Designing a small protein to bind xanthine phosphoribosyltransferase

The binder covers a surface made of several loops and neighbouring helices on xanthine phosphoribosyltransferase from Erysipelotrichaceae. The patch mixes exposed backbone, charged side chains and hydrophobic groups. The binder, an 89-residue miniprotein, meets it mainly with its N-terminal loop and first helix.

Target sequence: MVYACSDGSGESSKQPEACSVKRGNTMEELKRIIEEKGKVLSDQVLKTDSFLNHSVDPVLMDHIGRDFAGHFRDDGITKVITIESGGIAPALATAMHLGVPMVFVKKARPVTMTAPLTATVHSFTKNRDYELCVEQGLIKAEDHVLFIDDFLANGDAFKGILTLLDQAQAHLAGAGICIEKSWQHGRKTIRDLGIPLYVLASVKSMSEDGIVWDEPDQ

Starting binder sequence: DEDEEQYESVKKEFPLTKKEGGKEIYIGKLTLEPSSFNEDFLITLANRLMRKKKGGKLTDKERKEAKKIIEEFMETEAFKEAKEEILSQ

The predicted pose of the binder on its target:
């Protein structure tokens, strides 16, 4: 029996250790792991290769997936979407907890993709376009889709996802993001489109002295 | 995407309208910014605005109408001037 949420403190002397933590436990866990294992390479770049988006900590992913699934449980989600490769692990974990399929969008068209939906995304810093691709039919018009990703910065990739979902005539129900850089425009982009956004770890700033966490206004 | 770089975002807003029965009908507000000059994304925005106004999914005819509205908008001097201004900043 989970008892932790009745009074906001989560305190119960009888609660089993695995279930006693408040709703924010995964947020606190992720921030702690970022501080312990993440590397701040500059005031713009946070390296999370050892646990999130190159080497994957499966216990952390299970907890992340449970948290995202719990947050969106009443939204009728039928499918989880993400972009290769950094988003795959948290998206799969979320899909497993929701009990729905996960689709990841590819950044290049493989020879096996015979009928793609495509969306052009402009890389402003590289001053060139690239294409996101997904096989036609994997996303259906009756789907209520949850977008899950590892990072949110300016949201240019999110615009590509929205374009693909529009072509499929599917509903985008929300976005769940592991780490956002809150000084960039991604949050505003998503919210201005009326799409619910849920972020586990919001970075306000970072430097050689560490990370300053922002308060998510979720 | 995990490594999106920071850049400054400049925006311009336009009313999106359609003609019906000789009247110009307001559909919604279309926002232009550096990453939104892509025709497919602008059509996506128009479809979203039209779905919001209708309160339901669009028919194939309505989606073709949205595409035509965006194609015509992109040929206007207002669009071309906004694009040049945004990209020059």
């Amino acid at each position: 029996m989970v008892y932790a949420c009745s009074d906001g403190s989560g305190e119960s002397s009888k609660q089993p250790e695995a279930c006693s933590v408040k709703r924010g436990n995964t947020m606190e866990e992720l921030k702690r792991i970022i501080e312990e294992k993440g590397k701040v390479l500059s005031d713009q770049v946070l390296k999370t290769d050892s646990f999130l988006n190159h080497s994957v900590d499966p216990v952390l992913m299970d907890h992340i997936g449970r948290d995202f699934a719990g947050h969106f449980r009443d939204d009728g989600i039928t499918k989880v979407i993400t972009i290769e490769s950094g988003g795959i692990a948290p998206a799969l974990a979320t899909a497993m907890h929701l009990g729905v399929p996960m689709v990841f969008v590819k950044k290049a068209r493989p020879v096996t993709m015979t009928a793609p939906l495509t969306a052009t995304v402009h890389s402003f810093t590289k001053n060139r376009d690239y294409e996101l691709c997904v096989e036609q039919g994997l996303i259906k018009a009756e789907d209520h889709v949850l977008f899950i990703d590892d990072f949110l910065a300016n949201g240019d990739a999110f615009k590509g996802i929205l374009t693909l979902l529009d072509q499929a005539q599917a509903h985008l129900a929300g976005a769940g993001i592991c780490i956002e850089k809150s000084w960039q425009h991604g949050r505003k982009t998503i919210r201005d489109l009326g799409i619910p956004l849920y972020v586990l770890a919001s970075v306000k700033s970072m430097s050689e002295d560490g990370i300053v966490w922002d308060e998510p206004d979720q | 995407d995990e490594d999106e770089e920071q850049y400054e975002s400049v925006k311009k807003e336009f009313p999106l309208t359609k003609k019906e029965g000789g009247k110009e009908i307001y559909i919604g507000k279309l926002t232009l910014e550096p990453s939104s000059f892509n025709e497919d994304f602008l059509i996506t925005l128009a479809n979203r605005l039209m779905r919001k106004k209708k309160g339901g999914k669009l028919t194939d005819k309505e989606r073709k109408e949205a595409k035509k509205i965006i194609e015509e908008f992109m040929e206007t001097e207002a669009f071309k001037e906004a694009k040049e201004e945004i990209l020059s900043q």

All structures here, and all verdicts on whether binding rises, falls or holds, are computed rather than measured. Each trial mutates the baseline, meaning the best binder so far, and is compared with it.

Trial 1. Suppose Lys11Ala were present: would the binder bind the target more poorly? Prediction: No, better. The binder's loop residue Lys11 forms a salt bridge with target Asp192 but also sits near the positive target Lys188. Alanine makes no lasting contact, while binder Tyr7 gains a backbone hydrogen bond to target Asn154 and binder Glu33 a hydrogen bond to target Thr189. Relief from repulsion may outweigh the lost salt bridge. Lys11Ala joins the baseline.

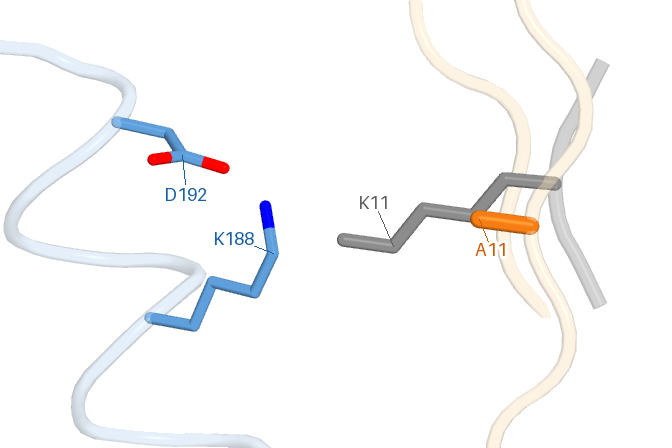
Lys11Ala beside target Lys188 and Asp192, with the old side chain gray, the new one orange and target residues blue, as in all the close-ups. Each close-up shows one of several predicted models, with close polar atoms joined by dashes; some don't hold up in repeat predictions, and the text doesn't count them.

Trial 2. Does Asp40Lys + Asn47Gln reduce binding to the target? Prediction: Yes, greatly. Both positions lie in the binder's first helix, where Asp40 only grazes target Thr118, Thr163 and Gln167, and Asn47 rests against target Asp166 and hydrogen-bonds to it. The variant has no reliable bound model, so its contacts are unknown. The charge reversal or the longer amide could be responsible, and neither is kept.

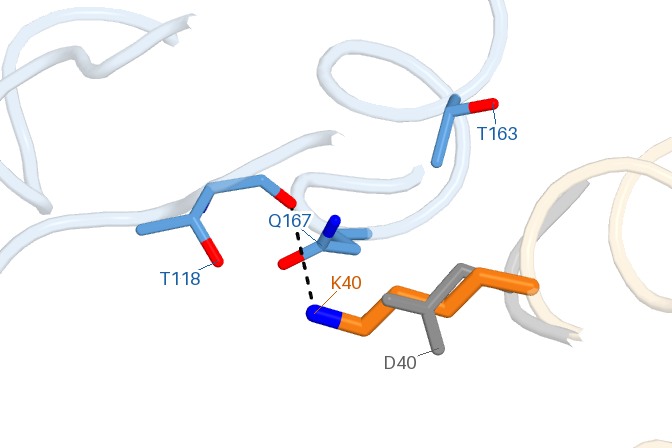
Asp40Lys with target Thr118, Thr163 and Gln167.

Trial 3. Relative to the baseline, is the Glu5Asp variant a tighter or a looser binder? Prediction: Neither; affinity is about the same. In the binder's N-terminal loop, Glu5 hydrogen-bonds to target Ser123 and the backbone of target Phe124 and Thr125. The shorter aspartate gives up Ser123 and Phe124 but still holds Thr125, and its backbone bonds to target Gln184. Either acid seems able to serve this polar edge, and Glu5 stays.

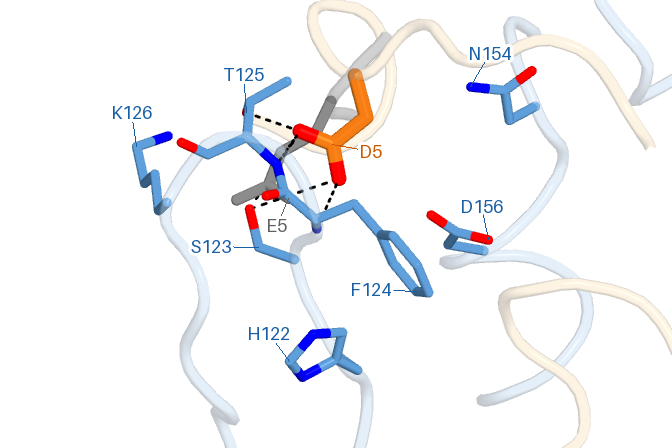
Glu5Asp among target residues including Ser123, Phe124 and Thr125.

Trial 4. With Tyr7Phe + Arg48Asn, would this become a poorer binder? Prediction: Yes, a poorer one. The binder's loop residue Tyr7 lies against target Phe124, Asn154 and Asp156 and hydrogen-bonds to Asp156. Phenylalanine lacks the hydroxyl and, as the binder shifts, meets target His185 instead. In the first helix, binder Arg48 touches target Leu162 and Ile195 and bonds to the backbone of target Leu193, whereas asparagine only brushes Leu193. Losing the hydroxyl or the hydrophobic contact could explain the decline, and both mutations are dropped.

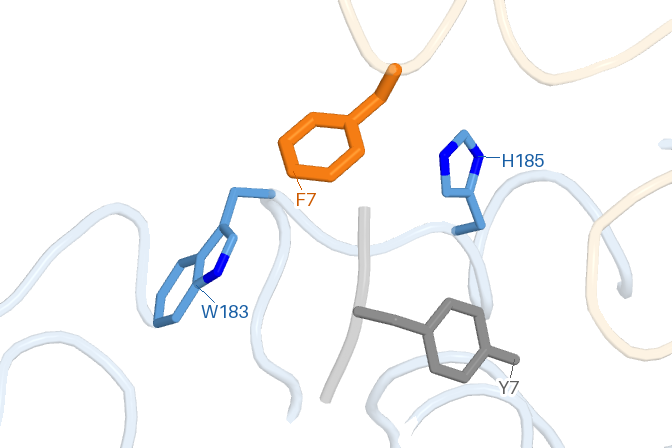
Tyr7Phe near target Trp183 and His185, with the old binder laid onto the new pose.

Trial 5. Does Thr44Phe + Lys57Tyr weaken binding? Prediction: Yes, by a wide margin. Binder Thr44, in the first helix, sits against target Leu162, Thr163 and Asp166. Phenylalanine keeps these neighbours and adds target Leu193, though binder Arg48 loses touch with Leu162. The binder's loop residue Lys57 bonds to the backbone of target Ala141, while tyrosine finds no stable partner. Crowding by the new ring or the missing lysine may be the cause; extra packing alone evidently guarantees nothing. The baseline stands.

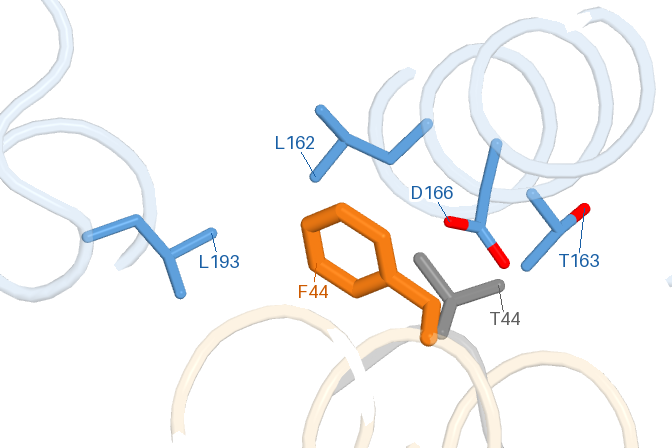
Thr44Phe with target Leu162, Thr163, Asp166 and Leu193.

Trial 6. Does Arg63Glu + Leu87Asn make a tighter or a looser binder than the baseline? Prediction: Much looser. From the binder's second helix, Arg63 forms a salt bridge with target Asp166, bonds to its backbone and leans on target Gln169. Glutamate loses all of this and would be expected to repel Asp166. In the third helix, binder Leu87 covers target Phe124, which the polar asparagine hardly reaches. Both changes plausibly hurt, and neither is carried forward.

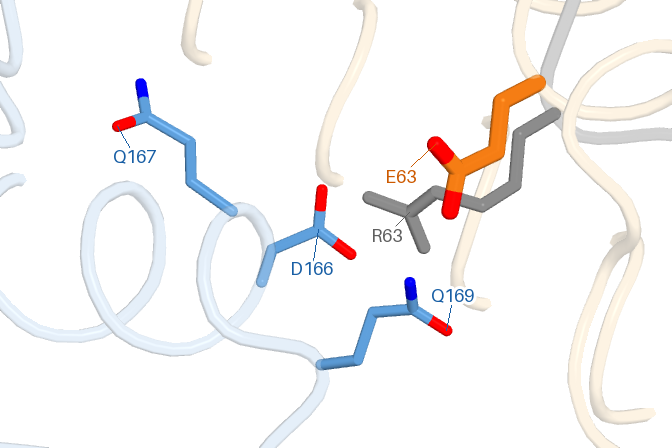
Arg63Glu with target Asp166, Gln167 and Gln169.

Trial 7. Suppose the binder carried Gln6Phe + Glu33Gly: would it bind less well? Prediction: Yes, far less well. Binder Gln6 bonds to the backbone of target Gln44 and nestles against target Lys181 and Gln184. Binder Glu33, in another loop, pairs with target Lys159 and bonds to target Thr189. Neither replacement keeps a lasting contact, and the binder moves on the target. Removing both polar side chains probably loosens its anchoring, though their shares cannot be separated. Both mutations are discarded.

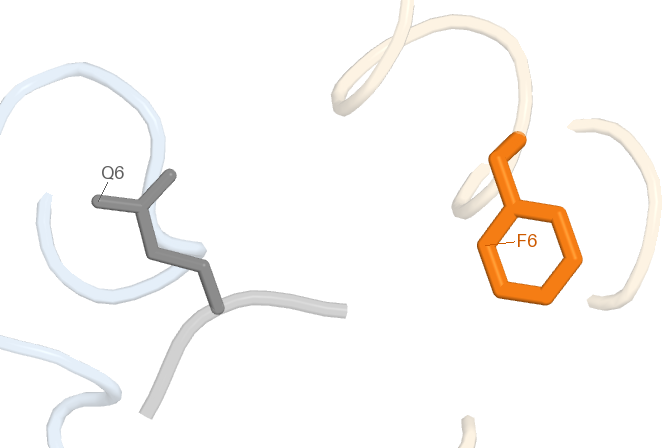
Gln6Phe, with the old binder laid onto the new pose and no target residue near enough to draw.

Trial 8. Does Gln6Asn + Lys57Gly reduce binding? Prediction: Yes, sharply. The shorter amide at binder position 6 still bonds to the backbone of target Gln44 and now bonds to target Lys181, but no longer packs against Lys181 or target Gln184. Glycine at binder position 57 loses the bond to target Ala141, and binder Asp1 lets go of target Asp149, Phe151 and Ala157. A poorer fit at position 6 or a floppier loop at 57 might be responsible. The baseline is unchanged.

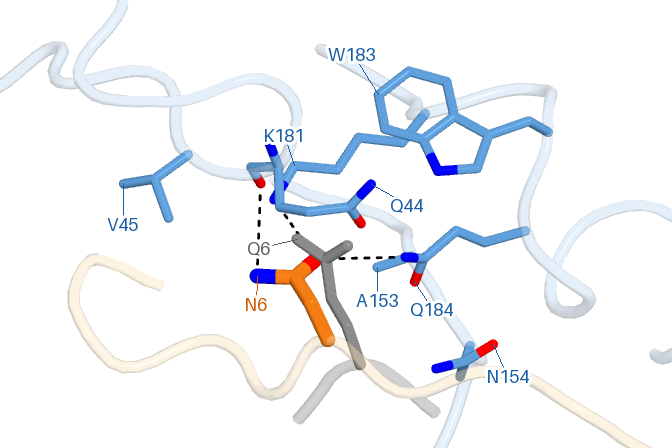
Gln6Asn among target residues including Gln44, Lys181 and Gln184.

Trial 9. Compared with the baseline, is Glu4Gly + Glu33Gln tighter or looser? Prediction: Looser. Binder Glu4 hydrogen-bonds to the backbone of target Ala153, Gly155, Asp156 and Ala157, the sort of turn whose amide groups can cradle a carboxylate. Glycine offers nothing in its place. Glutamine at binder position 33 loses the salt bridge to target Lys159 and only skims target Thr189, and the binder shifts. Either missing charge could matter, and both glutamates are retained.

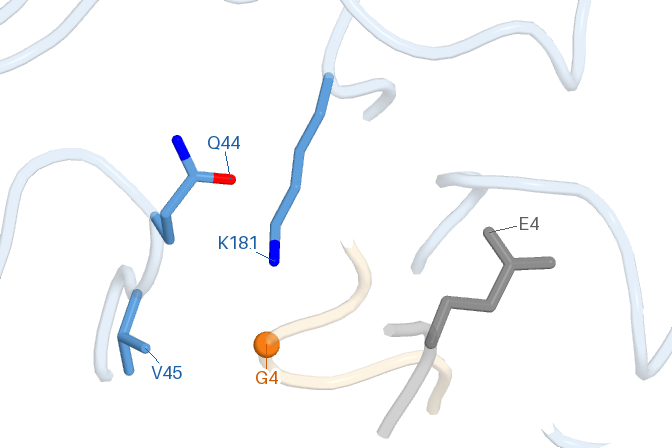
Glu4Gly with target Gln44, Val45 and Lys181, the old binder laid onto the new pose.

Trial 10. If Phe41Tyr + Arg48Val were introduced, would the binder be a poorer one? Prediction: No, a better one. In the binder's first helix, Tyr41 lies against target Lys159 just as phenylalanine does. Val48 keeps contact with target Leu162 but gives up target Ile195 and the bond to target Leu193. Elsewhere, binder Glu13 gains a salt bridge to target Lys188. Compact, nonpolar valine may suit Leu162, but the local contacts do not clearly explain the gain, and neither mutation is tested alone. Both enter the baseline.

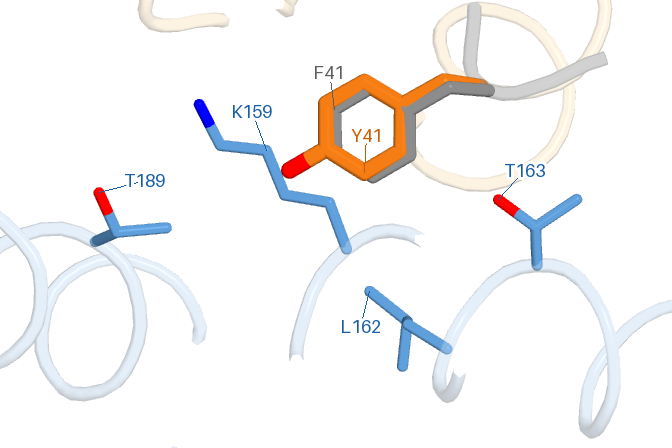
Phe41Tyr with target Lys159, Leu162, Thr163 and Thr189.

Trial 11. Does Glu4Asp lower binding to the target? Prediction: No, binding holds. Like glutamate, aspartate at binder position 4 bonds to the backbone of target Asn154, Gly155 and Asp156, and it also bonds to that of target Ala153. This suggests the turn cares more about the carboxylate than about side-chain length. With no clear gain, Glu4 remains.

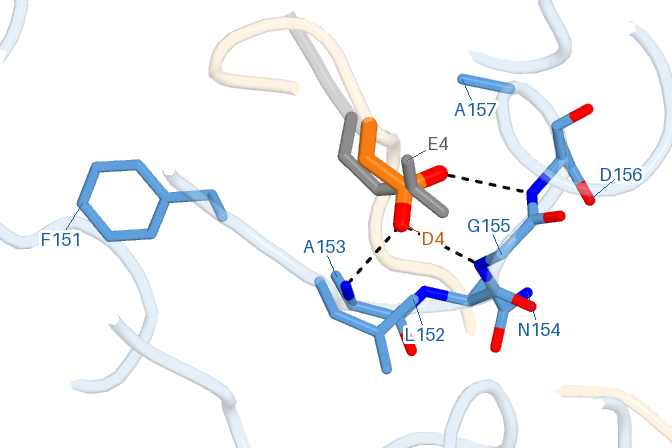
Glu4Asp beside the target stretch from Phe151 to Ala157.

Trial 12. Is the Asp40Glu + Leu45Met variant a tighter or a looser binder than the baseline? Prediction: Tighter. In the binder's first helix, Asp40 scarcely reaches target Thr163, whereas the longer glutamate rests on it and hydrogen-bonds to target Gln167. Binder Met45 lies against target Leu193, as leucine does. The added reach at position 40 is a plausible reason, but flexible methionine may also fit better, and the two are not separated. Both are carried forward.

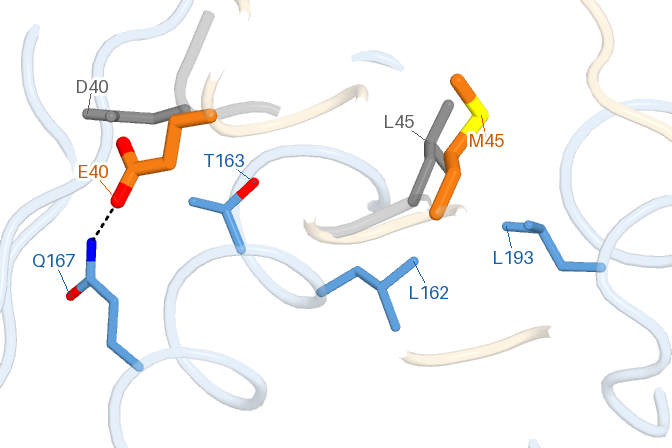
Asp40Glu + Leu45Met with target Leu162, Thr163, Gln167 and Leu193.

Trial 13. Suppose Pro34Lys were made: would binding suffer? Prediction: Yes, severely. The binder's loop residue Pro34 sits against the ring of target Phe124. With lysine there is no trustworthy bound model from which to read contacts. Proline probably supplies a nonpolar face and stiffens the loop carrying binder Glu33 and Ser35, jobs that a flexible, charged residue does poorly. Pro34 stays.

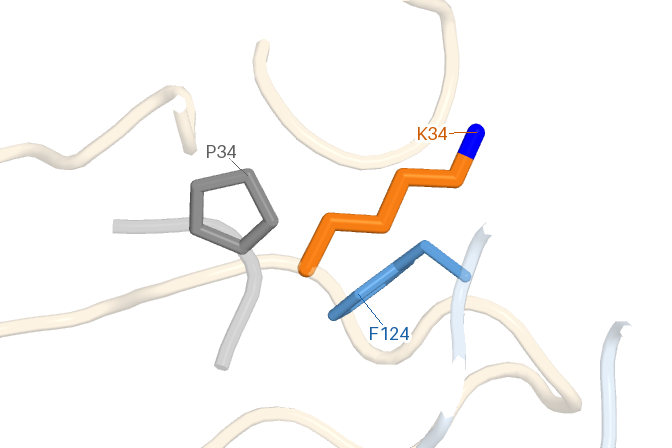
Pro34Lys near target Phe124, with the variant laid onto the earlier design's pose.

Trial 14. Does Glu13Asn reduce binding? Prediction: Yes, it does. On the binder's first strand, Glu13 forms a salt bridge with target Lys188 while lying near the like-charged target Asp192. Asparagine has only a glancing contact with either, and binder Asp1 loses its links to target Lys107, Asp149 and Asp150. Here the attraction appears to be worth more than the repulsion costs, and Glu13 is kept.

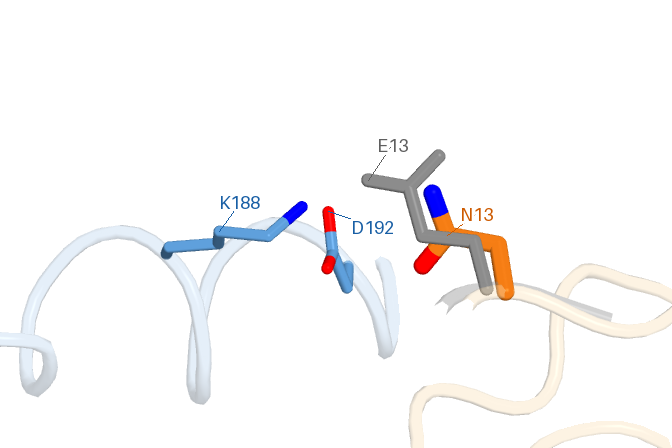
Glu13Asn with target Lys188 and Asp192.

Trial 15. Against the baseline, does Gln6Met + Lys29Tyr bind more tightly or more loosely? Prediction: Far more loosely. Methionine at binder position 6 lacks glutamine's amide and loses target Gln44, Lys181 and Gln184. On the binder's second strand, Lys29 forms a salt bridge with target Asp192 despite the nearby target Lys188, and tyrosine keeps no firm contact. The binder shifts, presumably for want of these polar links, though either could dominate. Neither mutation is adopted.

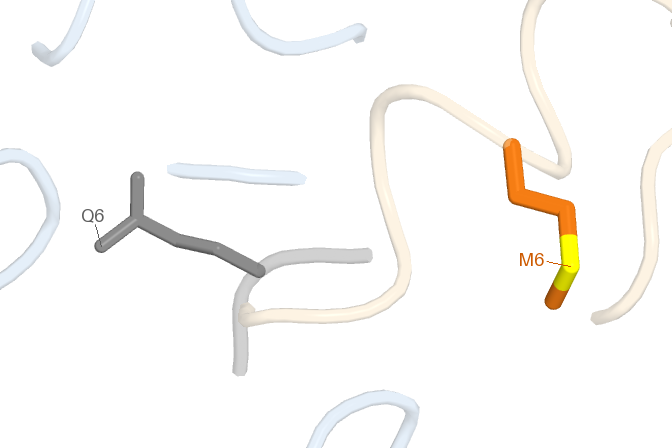
Gln6Met, with the old binder laid onto the new pose and no target residue within drawing range.

The best design overall is that of trial 12, carrying Lys11Ala + Asp40Glu + Phe41Tyr + Leu45Met + Arg48Val. It is predicted to bind far better than the starting binder, through a confidently modelled interface.

Final binder sequence: DEDEEQYESVAKEFPLTKKEGGKEIYIGKLTLEPSSFNEEYLITMANVLMRKKKGGKLTDKERKEAKKIIEEFMETEAFKEAKEEILSQ

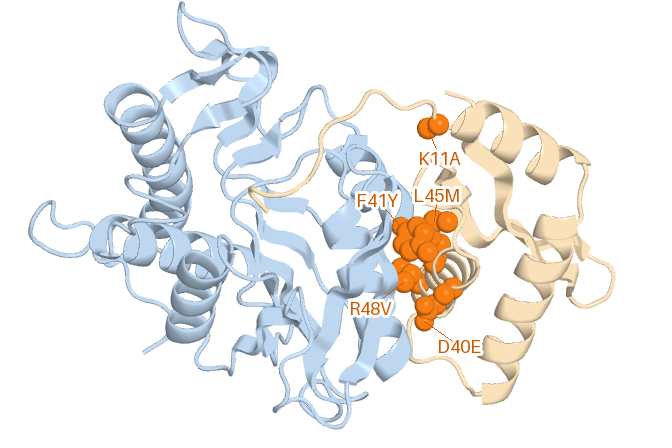
The whole final complex, with the target pale blue, the binder pale orange and side chains that differ from the start as orange spheres.

What does this target want from a binder? In the binder's N-terminal loop, the predictions favor an acid of either length at position 4, for the target's turn from Ala153 to Asp156, and another at position 5, for target Thr125. They also favor keeping binder Gln6 by target Gln44 and Tyr7 by target Asp156, although these are only changed alongside other mutations.

Along the binder's first helix, the favored combination is Glu40 reaching target Gln167, Tyr41 over target Lys159, small Thr44, and nonpolar Met45 and Val48 against target Leu193 and Leu162. Binder Asn47 and Arg63 attend to target Asp166, and Lys57 lies at the edge of the patch. Around these, the predictions favor binder Pro34 on target Phe124, and opposite charges: binder Glu13 for target Lys188, Lys29 for target Asp192 and Glu33 for target Lys159.

The clearest things to avoid, each tested alone, are lysine at binder positions 11 and 34 and asparagine in place of Glu13. On the weaker evidence of paired mutations, the predictions also disfavor reversing the charge at binder position 40 or 63, putting a bulky ring at 44, and stripping the polar groups from 4, 6, 7, 29, 33 or 57.